# Side-chain replacements in a minibinder against a DUF1905 protein

The target was a DUF1905 domain-containing protein from Actinomycetes, and the binder was a helical miniprotein of 67 residues.

Target sequence: MDGDIGAGDTEFVFAGRVVEWRGPAPYYFVPVPDEESADIAAVAALATYGWGVIPVRARIGGTAFETSLFPKDGGYLLPLKNAVRKPEELAAGDDVRVEMEVLLRRP

Starting binder sequence: SREMVKRFEKEFEKAMKKAMKTGDVDEVVKVMQRVSKEVEELDDPELDDLFELMIIRYPLFMDAMNQ

Computed backbone of the complex, before any changes:
Amino acid sequence: MDGDIGAGDTEFVFAGRVVEWRGPAPYYFVPVPDEESADIAAVAALATYGWGVIPVRARIGGTAFETSLFPKDGGYLLPLKNAVRKPEELAAGDDVRVEMEVLLRRP
Amino acid sequence: SREMVKRFEKEFEKAMKKAMKTGDVDEVVKVMQRVSKEVEELDDPELDDLFELMIIRYPLFMDAMNQ
């Protein structure tokens, strides 16, 4: 079964729009589109252990970073830590192209 | 900065435990706001990661409190 999973099953390219969460402090995310979110959910059991939080390696513009997808409202949000937000000068409302790989976990 | 990250982590955990008991998230919010300010001012990868963790945990904590 695992031998049938190609690179395309865990690698995603999508466009998204940066949103600001205005909770106790501001933070920024890119919502993963519904189609990609469904494909990510299909491989989630191979990537994470029981938390619903999915480790990823991502690139926006010229900056690569590692983070974890946050499950929200039946989909996923890609958090934008300062390590990517500052060099790429990301702000709420910006449209970005995201290249992303779900990191598979093997016990 | 490693000591600062450990101090903020301890403050956050203590504030979360107190909020669980009292239902009052004021100290949690204040810790997160202080860390947010420091993250914006410092290019410290460990603090960046700690704040990301706080951001992810806060909604899960709020859900737990509402149970």

The site on the target included strands bearing the aromatic residues Trp21, Tyr27, Phe29 and Phe70, a loop containing Pro24, and a polar stretch from Lys81 into a helix carrying Asn82, Ala83, Arg85 and Lys86. The binder faced it with its second and third helices. All structures and binding effects described here were computed, and none has been tested by experiment.

1. V29A shortened a valine in the binder's second helix that rested against target Pro24. Computed binding went up, and this variant became the best design so far. Ala29 still touched Pro24, so the contacts did not explain the gain, though a smaller side chain may have fitted the loop more easily.

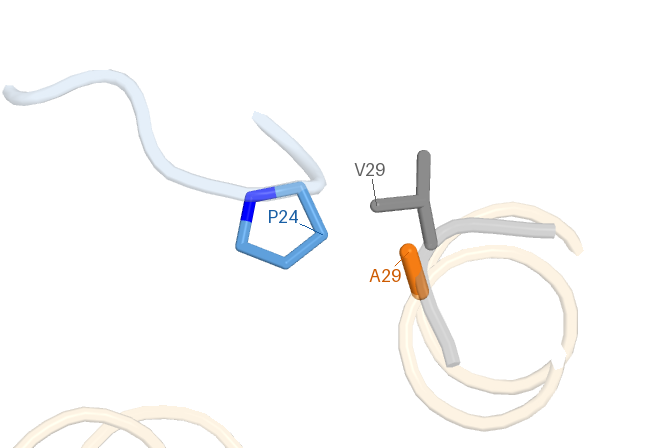
V29A beside target Pro24, with the old side chain in gray, the new one in orange and the target in blue. In every panel, a dashed line is a polar contact in that particular model; the text counts only contacts that most of the models share.

2. E52T replaced a third-helix glutamate that lay against target Tyr27, Pro79 and Lys81, with a hydrogen bond to Thr67 and a salt bridge to Lys81. Computed binding went down sharply. The variant could not be placed reliably on the target, probably because threonine lacked the charge and reach for those bonds.

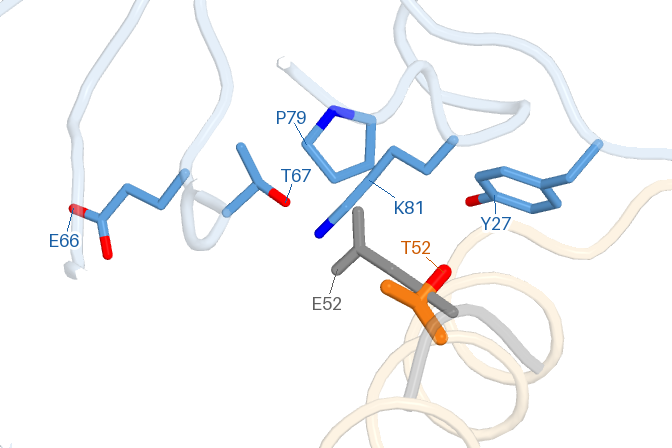
E52T laid onto the earlier design's pose, with target Tyr27, Glu66, Thr67, Pro79 and Lys81.

3. V39S exchanged a second-helix valine that touched target Asn82 and hydrogen-bonded to it through the binder backbone. Computed binding held about level, and Val39 was retained. Serine kept that bond, added another to Asn82 and made a backbone bond to target Lys86. Such bonds may have gained little because they replaced bonds to water.

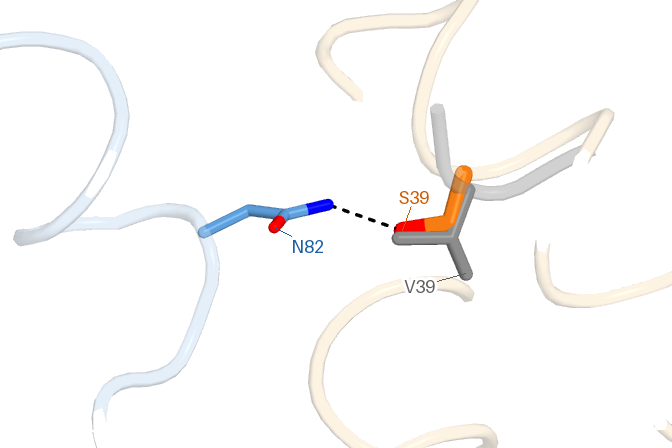
V39S beside target Asn82.

4. Y58Q put glutamine in place of a third-helix tyrosine that leaned on target Pro24. The modelled interface deteriorated severely, leaving no dependable bound arrangement. Aromatic rings stack well against proline, and a flexible polar amide was presumably a poor substitute.

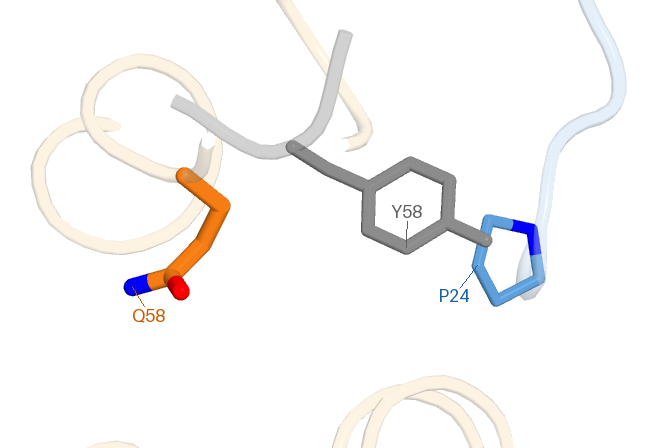
Y58Q laid onto the earlier design's pose, beside target Pro24.

5. E52Q turned the binder carboxylate that bonded to target Thr67 and Lys81 into an amide. Computed binding went far down, and the binder's placement became uncertain. Since glutamine is nearly the same size as glutamate, the negative charge was the likely missing ingredient.

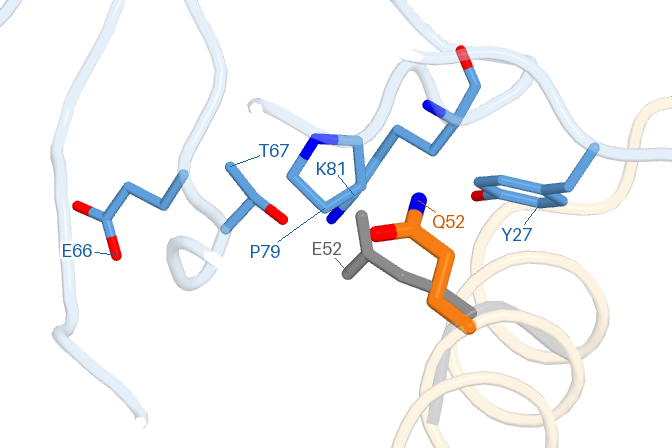
E52Q laid onto the earlier design's pose, with target Tyr27, Glu66, Thr67, Pro79 and Lys81.

6. A29L enlarged the binder alanine touching target Pro24. The modelled interface deteriorated, so Ala29 stayed. Leucine still met Pro24, and binder Ile56 gained contact with target Pro79, but binder Glu40 lost its backbone hydrogen bond to target Lys86. Extra bulk may have shifted the binder, consistent with alanine also outperforming valine.

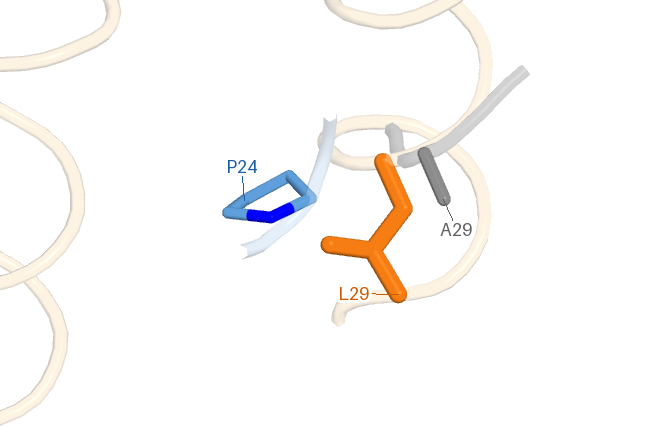
A29L beside target Pro24.

7. D48E lengthened a third-helix aspartate that sat against target Lys81 and Asn82 and hydrogen-bonded to the backbone of Asn82 and Ala83. Computed binding went down steeply, and no convincing complex emerged. Aspartate probably capped the exposed backbone NH groups at the start of the target helix, a geometry that one extra carbon could spoil.

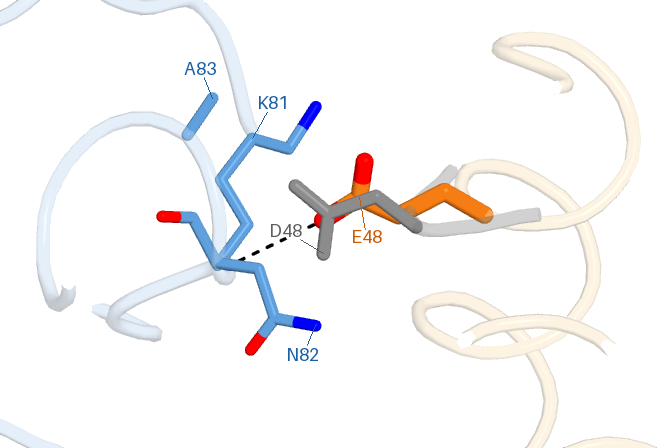
D48E with target Lys81, Asn82 and Ala83.

8. D48N substituted a neutral amide for the same aspartate, the partner of the target backbone at Asn82 and Ala83. The modelled interface deteriorated greatly, with no trustworthy placement of the binder. Similar size was not enough, suggesting that the partially positive end of the target helix favored a charged acceptor.

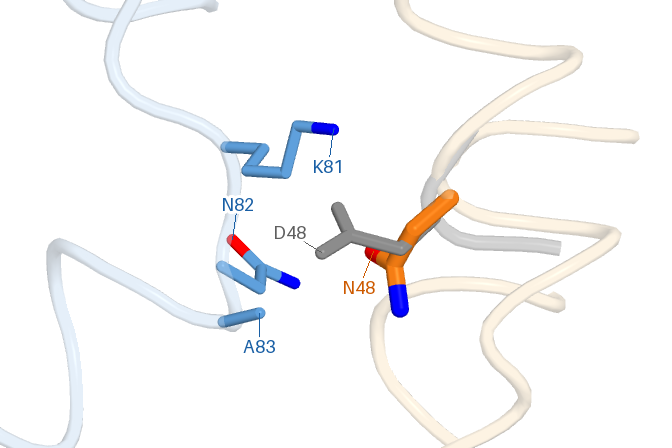
D48N with target Lys81, Asn82 and Ala83.

9. E40V replaced a second-helix glutamate that formed a salt bridge with target Arg85, a hydrogen bond to Asn82 and a backbone hydrogen bond to Lys86. Computed binding went down by a wide margin, and the bound arrangement was left in doubt. The likely cause was that valine offered neither charge nor side-chain hydrogen bonding to this basic patch.

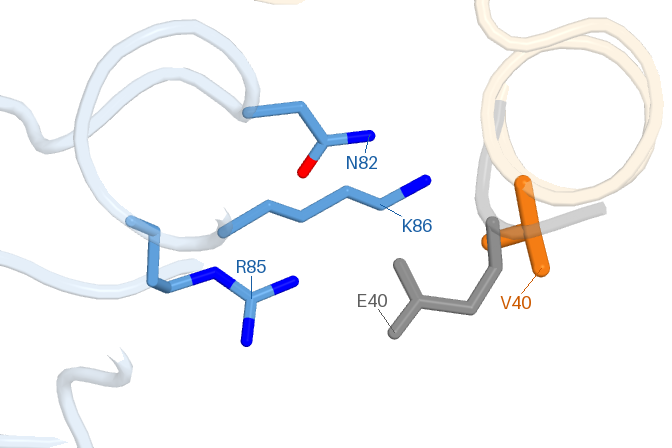
E40V with target Asn82, Arg85 and Lys86.

10. E52M placed methionine where the binder's glutamate touched target Tyr27 and Pro79 and bonded to Thr67 and Lys81. The modelled interface deteriorated drastically, and no reliable complex was predicted. A long nonpolar chain apparently could not make up for the carboxylate, which threonine and glutamine had also lacked.

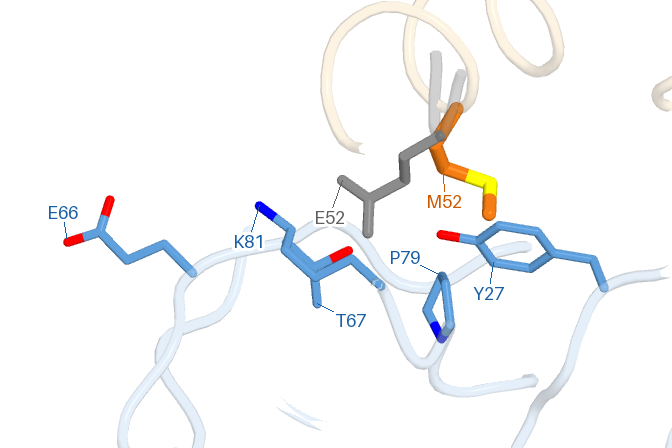
E52M laid onto the earlier design's pose, with target Tyr27, Glu66, Thr67, Pro79 and Lys81.

11. V39L added a carbon to the binder valine that contacted target Asn82. Computed binding was essentially unchanged, and the replacement was not kept. The leucine's backbone bonded to target Lys86 instead of Asn82. Binder Glu40 lost its links to target Arg85 and Lys86, and binder Glu52 lost its packing against target Lys81. The contacts did not explain why these losses cost so little.

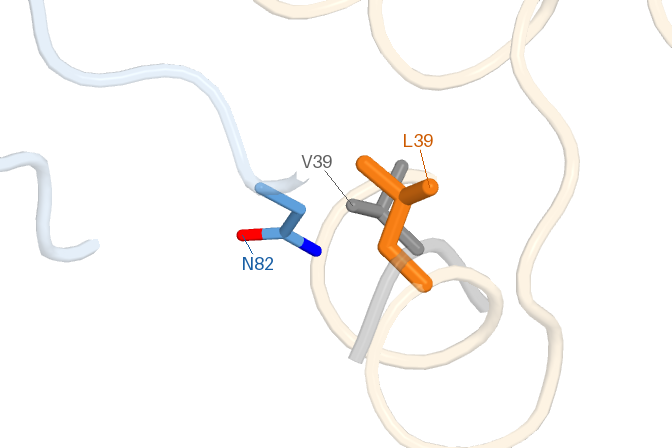
V39L beside target Asn82.

12. Y58M swapped the binder tyrosine on target Pro24 for methionine. Computed binding went down, though less than with glutamine. Met58 lay against target Trp21 instead, and binder Ile56 reached target Ser68. Binder Glu40 lost its bonds to target Arg85 and Lys86, while binder Glu52 left target Tyr27. Methionine seemingly preserved some nonpolar packing without reproducing the ring's fit against proline.

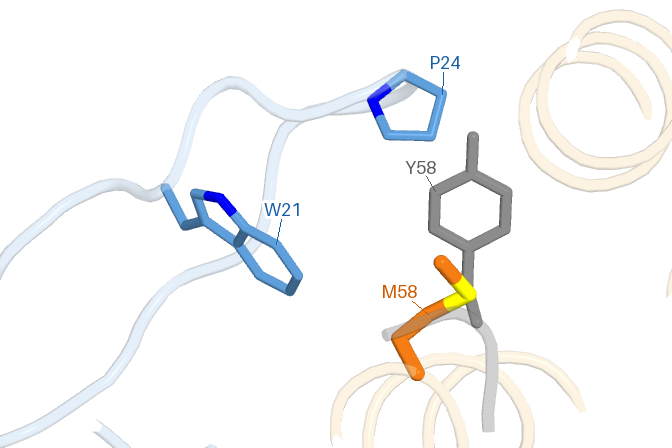
Y58M with target Trp21 and Pro24.

13. D48T introduced a branched, hydroxyl-bearing side chain where the binder's aspartate met the target backbone at Asn82 and Ala83. Computed binding went down heavily, and the binder had no well-defined position. Together with the glutamate and asparagine results, this implied a need for both negative charge and short reach.

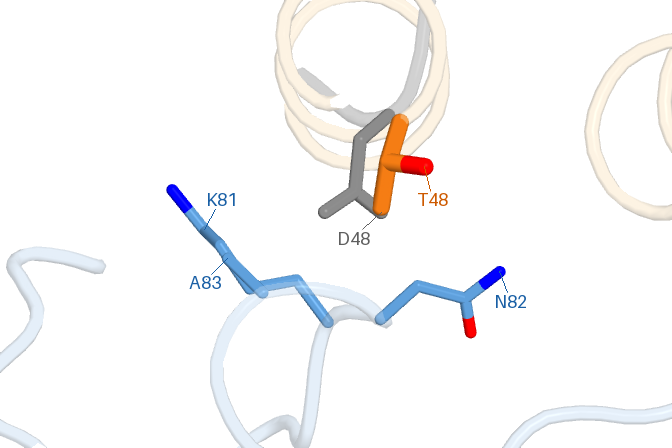
D48T laid onto the earlier design's pose, with target Lys81, Asn82 and Ala83.

14. P59I replaced a third-helix proline whose only target contact was Phe70. The modelled interface improved greatly, and this variant, which also carried V29A, became the best design so far. Ile59 nestled against target Trp21, Phe29, Phe70 and Lys72. Binder Gln33 and Ile56 gained packing against target Pro24 and Phe70, respectively, and binder Asp63 formed a salt bridge with target Lys72. Binder Glu52 lost its packing against target Lys81 but kept the salt bridge. Isoleucine probably covered the aromatic surface more fully, and removing proline may also have made the helix more regular.

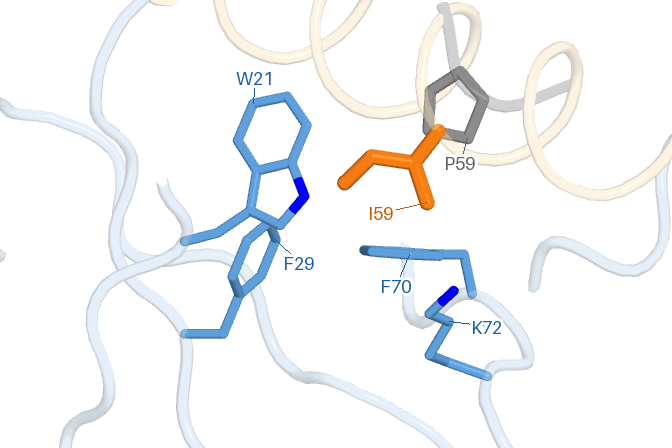
P59I with target Trp21, Phe29, Phe70 and Lys72.

15. F51L removed a third-helix aromatic ring that touched target Ala25 and Tyr27. Computed binding stayed about the same, so Phe51 remained. Leucine contacted only Tyr27. Binder Glu52 moved its packing from target Tyr27 to Thr67, binder Ile55 picked up target Phe29, and binder Glu40 lost its backbone bond to target Lys86. Nonpolar contact with Tyr27 appeared to be enough at this position.

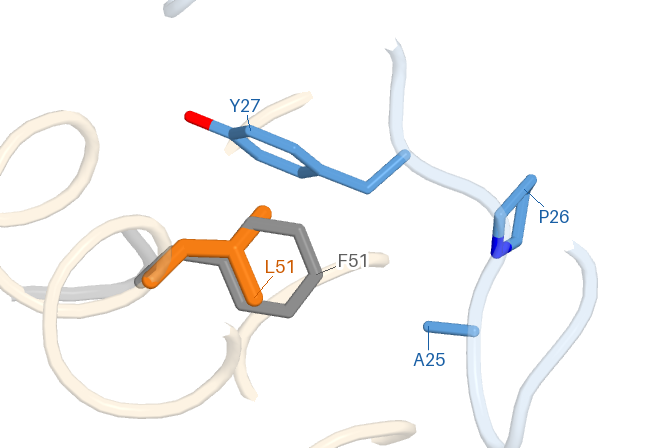
F51L with target Ala25, Pro26 and Tyr27.

16. I55V trimmed a third-helix isoleucine lying on target Trp21 and Tyr27. The modelled interface was about as good as before, and Ile55 was retained. Valine kept both contacts, which may explain the tolerance. Binder Leu60 gained contact with target Phe70, while binder Phe51 and Ile59 lost contact with target Ala25 and Lys72, respectively.

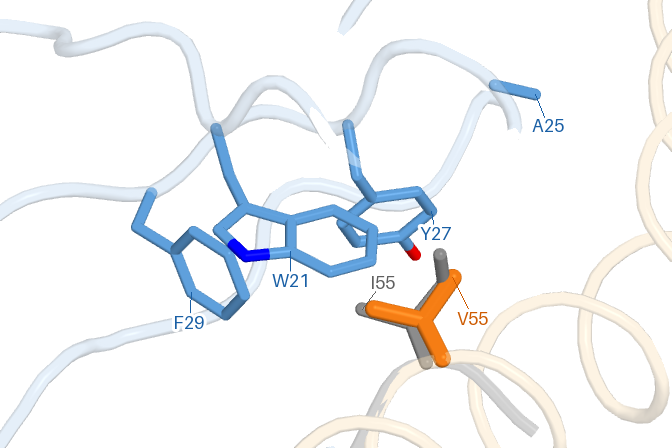
I55V with target Trp21, Ala25, Tyr27 and Phe29.

17. M20R put arginine in place of a first-helix methionine that had no persistent contact with the target. Computed binding hardly moved, and the replacement was not carried forward. Arginine found no lasting partner either, presumably because the position lay too far from the interface.

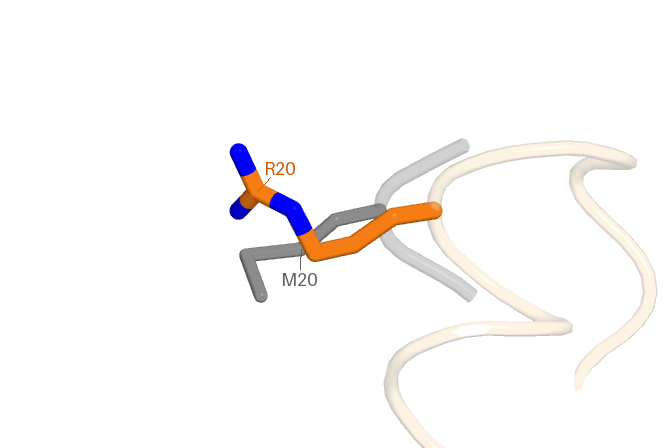
M20R on the binder, with no target residue near enough to be drawn.

The best design overall carried V29A and P59I. Its interface was predicted with confidence, and its computed binding was far better than that of the starting design.

Final binder sequence: SREMVKRFEKEFEKAMKKAMKTGDVDEVAKVMQRVSKEVEELDDPELDDLFELMIIRYILFMDAMNQ

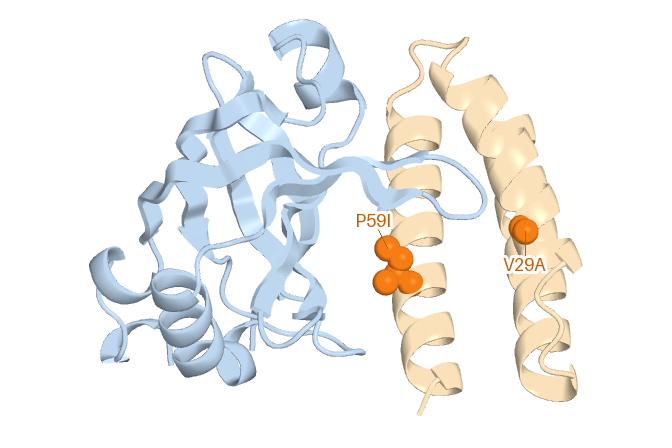
The final complex, with the target in pale blue, the binder in pale orange and the side chains introduced by V29A and P59I as orange spheres.

The predictions favored a binder that combined nonpolar coverage of the target's aromatic strands with precisely placed acids. On the nonpolar side, they favored isoleucine over proline at binder position 59, facing target Trp21, Phe29 and Phe70. Beside target Pro24, they favored an aromatic tyrosine at binder position 58 and a small alanine at 29. Binder positions 51 and 55 tolerated somewhat smaller hydrophobic residues, while the replacements at 39 and 20 made little difference.

On the polar side, the predictions favored binder Asp48 at the start of the target helix, binder Glu52 against target Thr67 and Lys81, and binder Glu40 against target Arg85 and Lys86, although only one alternative was tried at position 40. In these models, the changes to avoid were removing any of those charges, lengthening the acid at 48, giving up the ring at 58 and adding bulk at 29.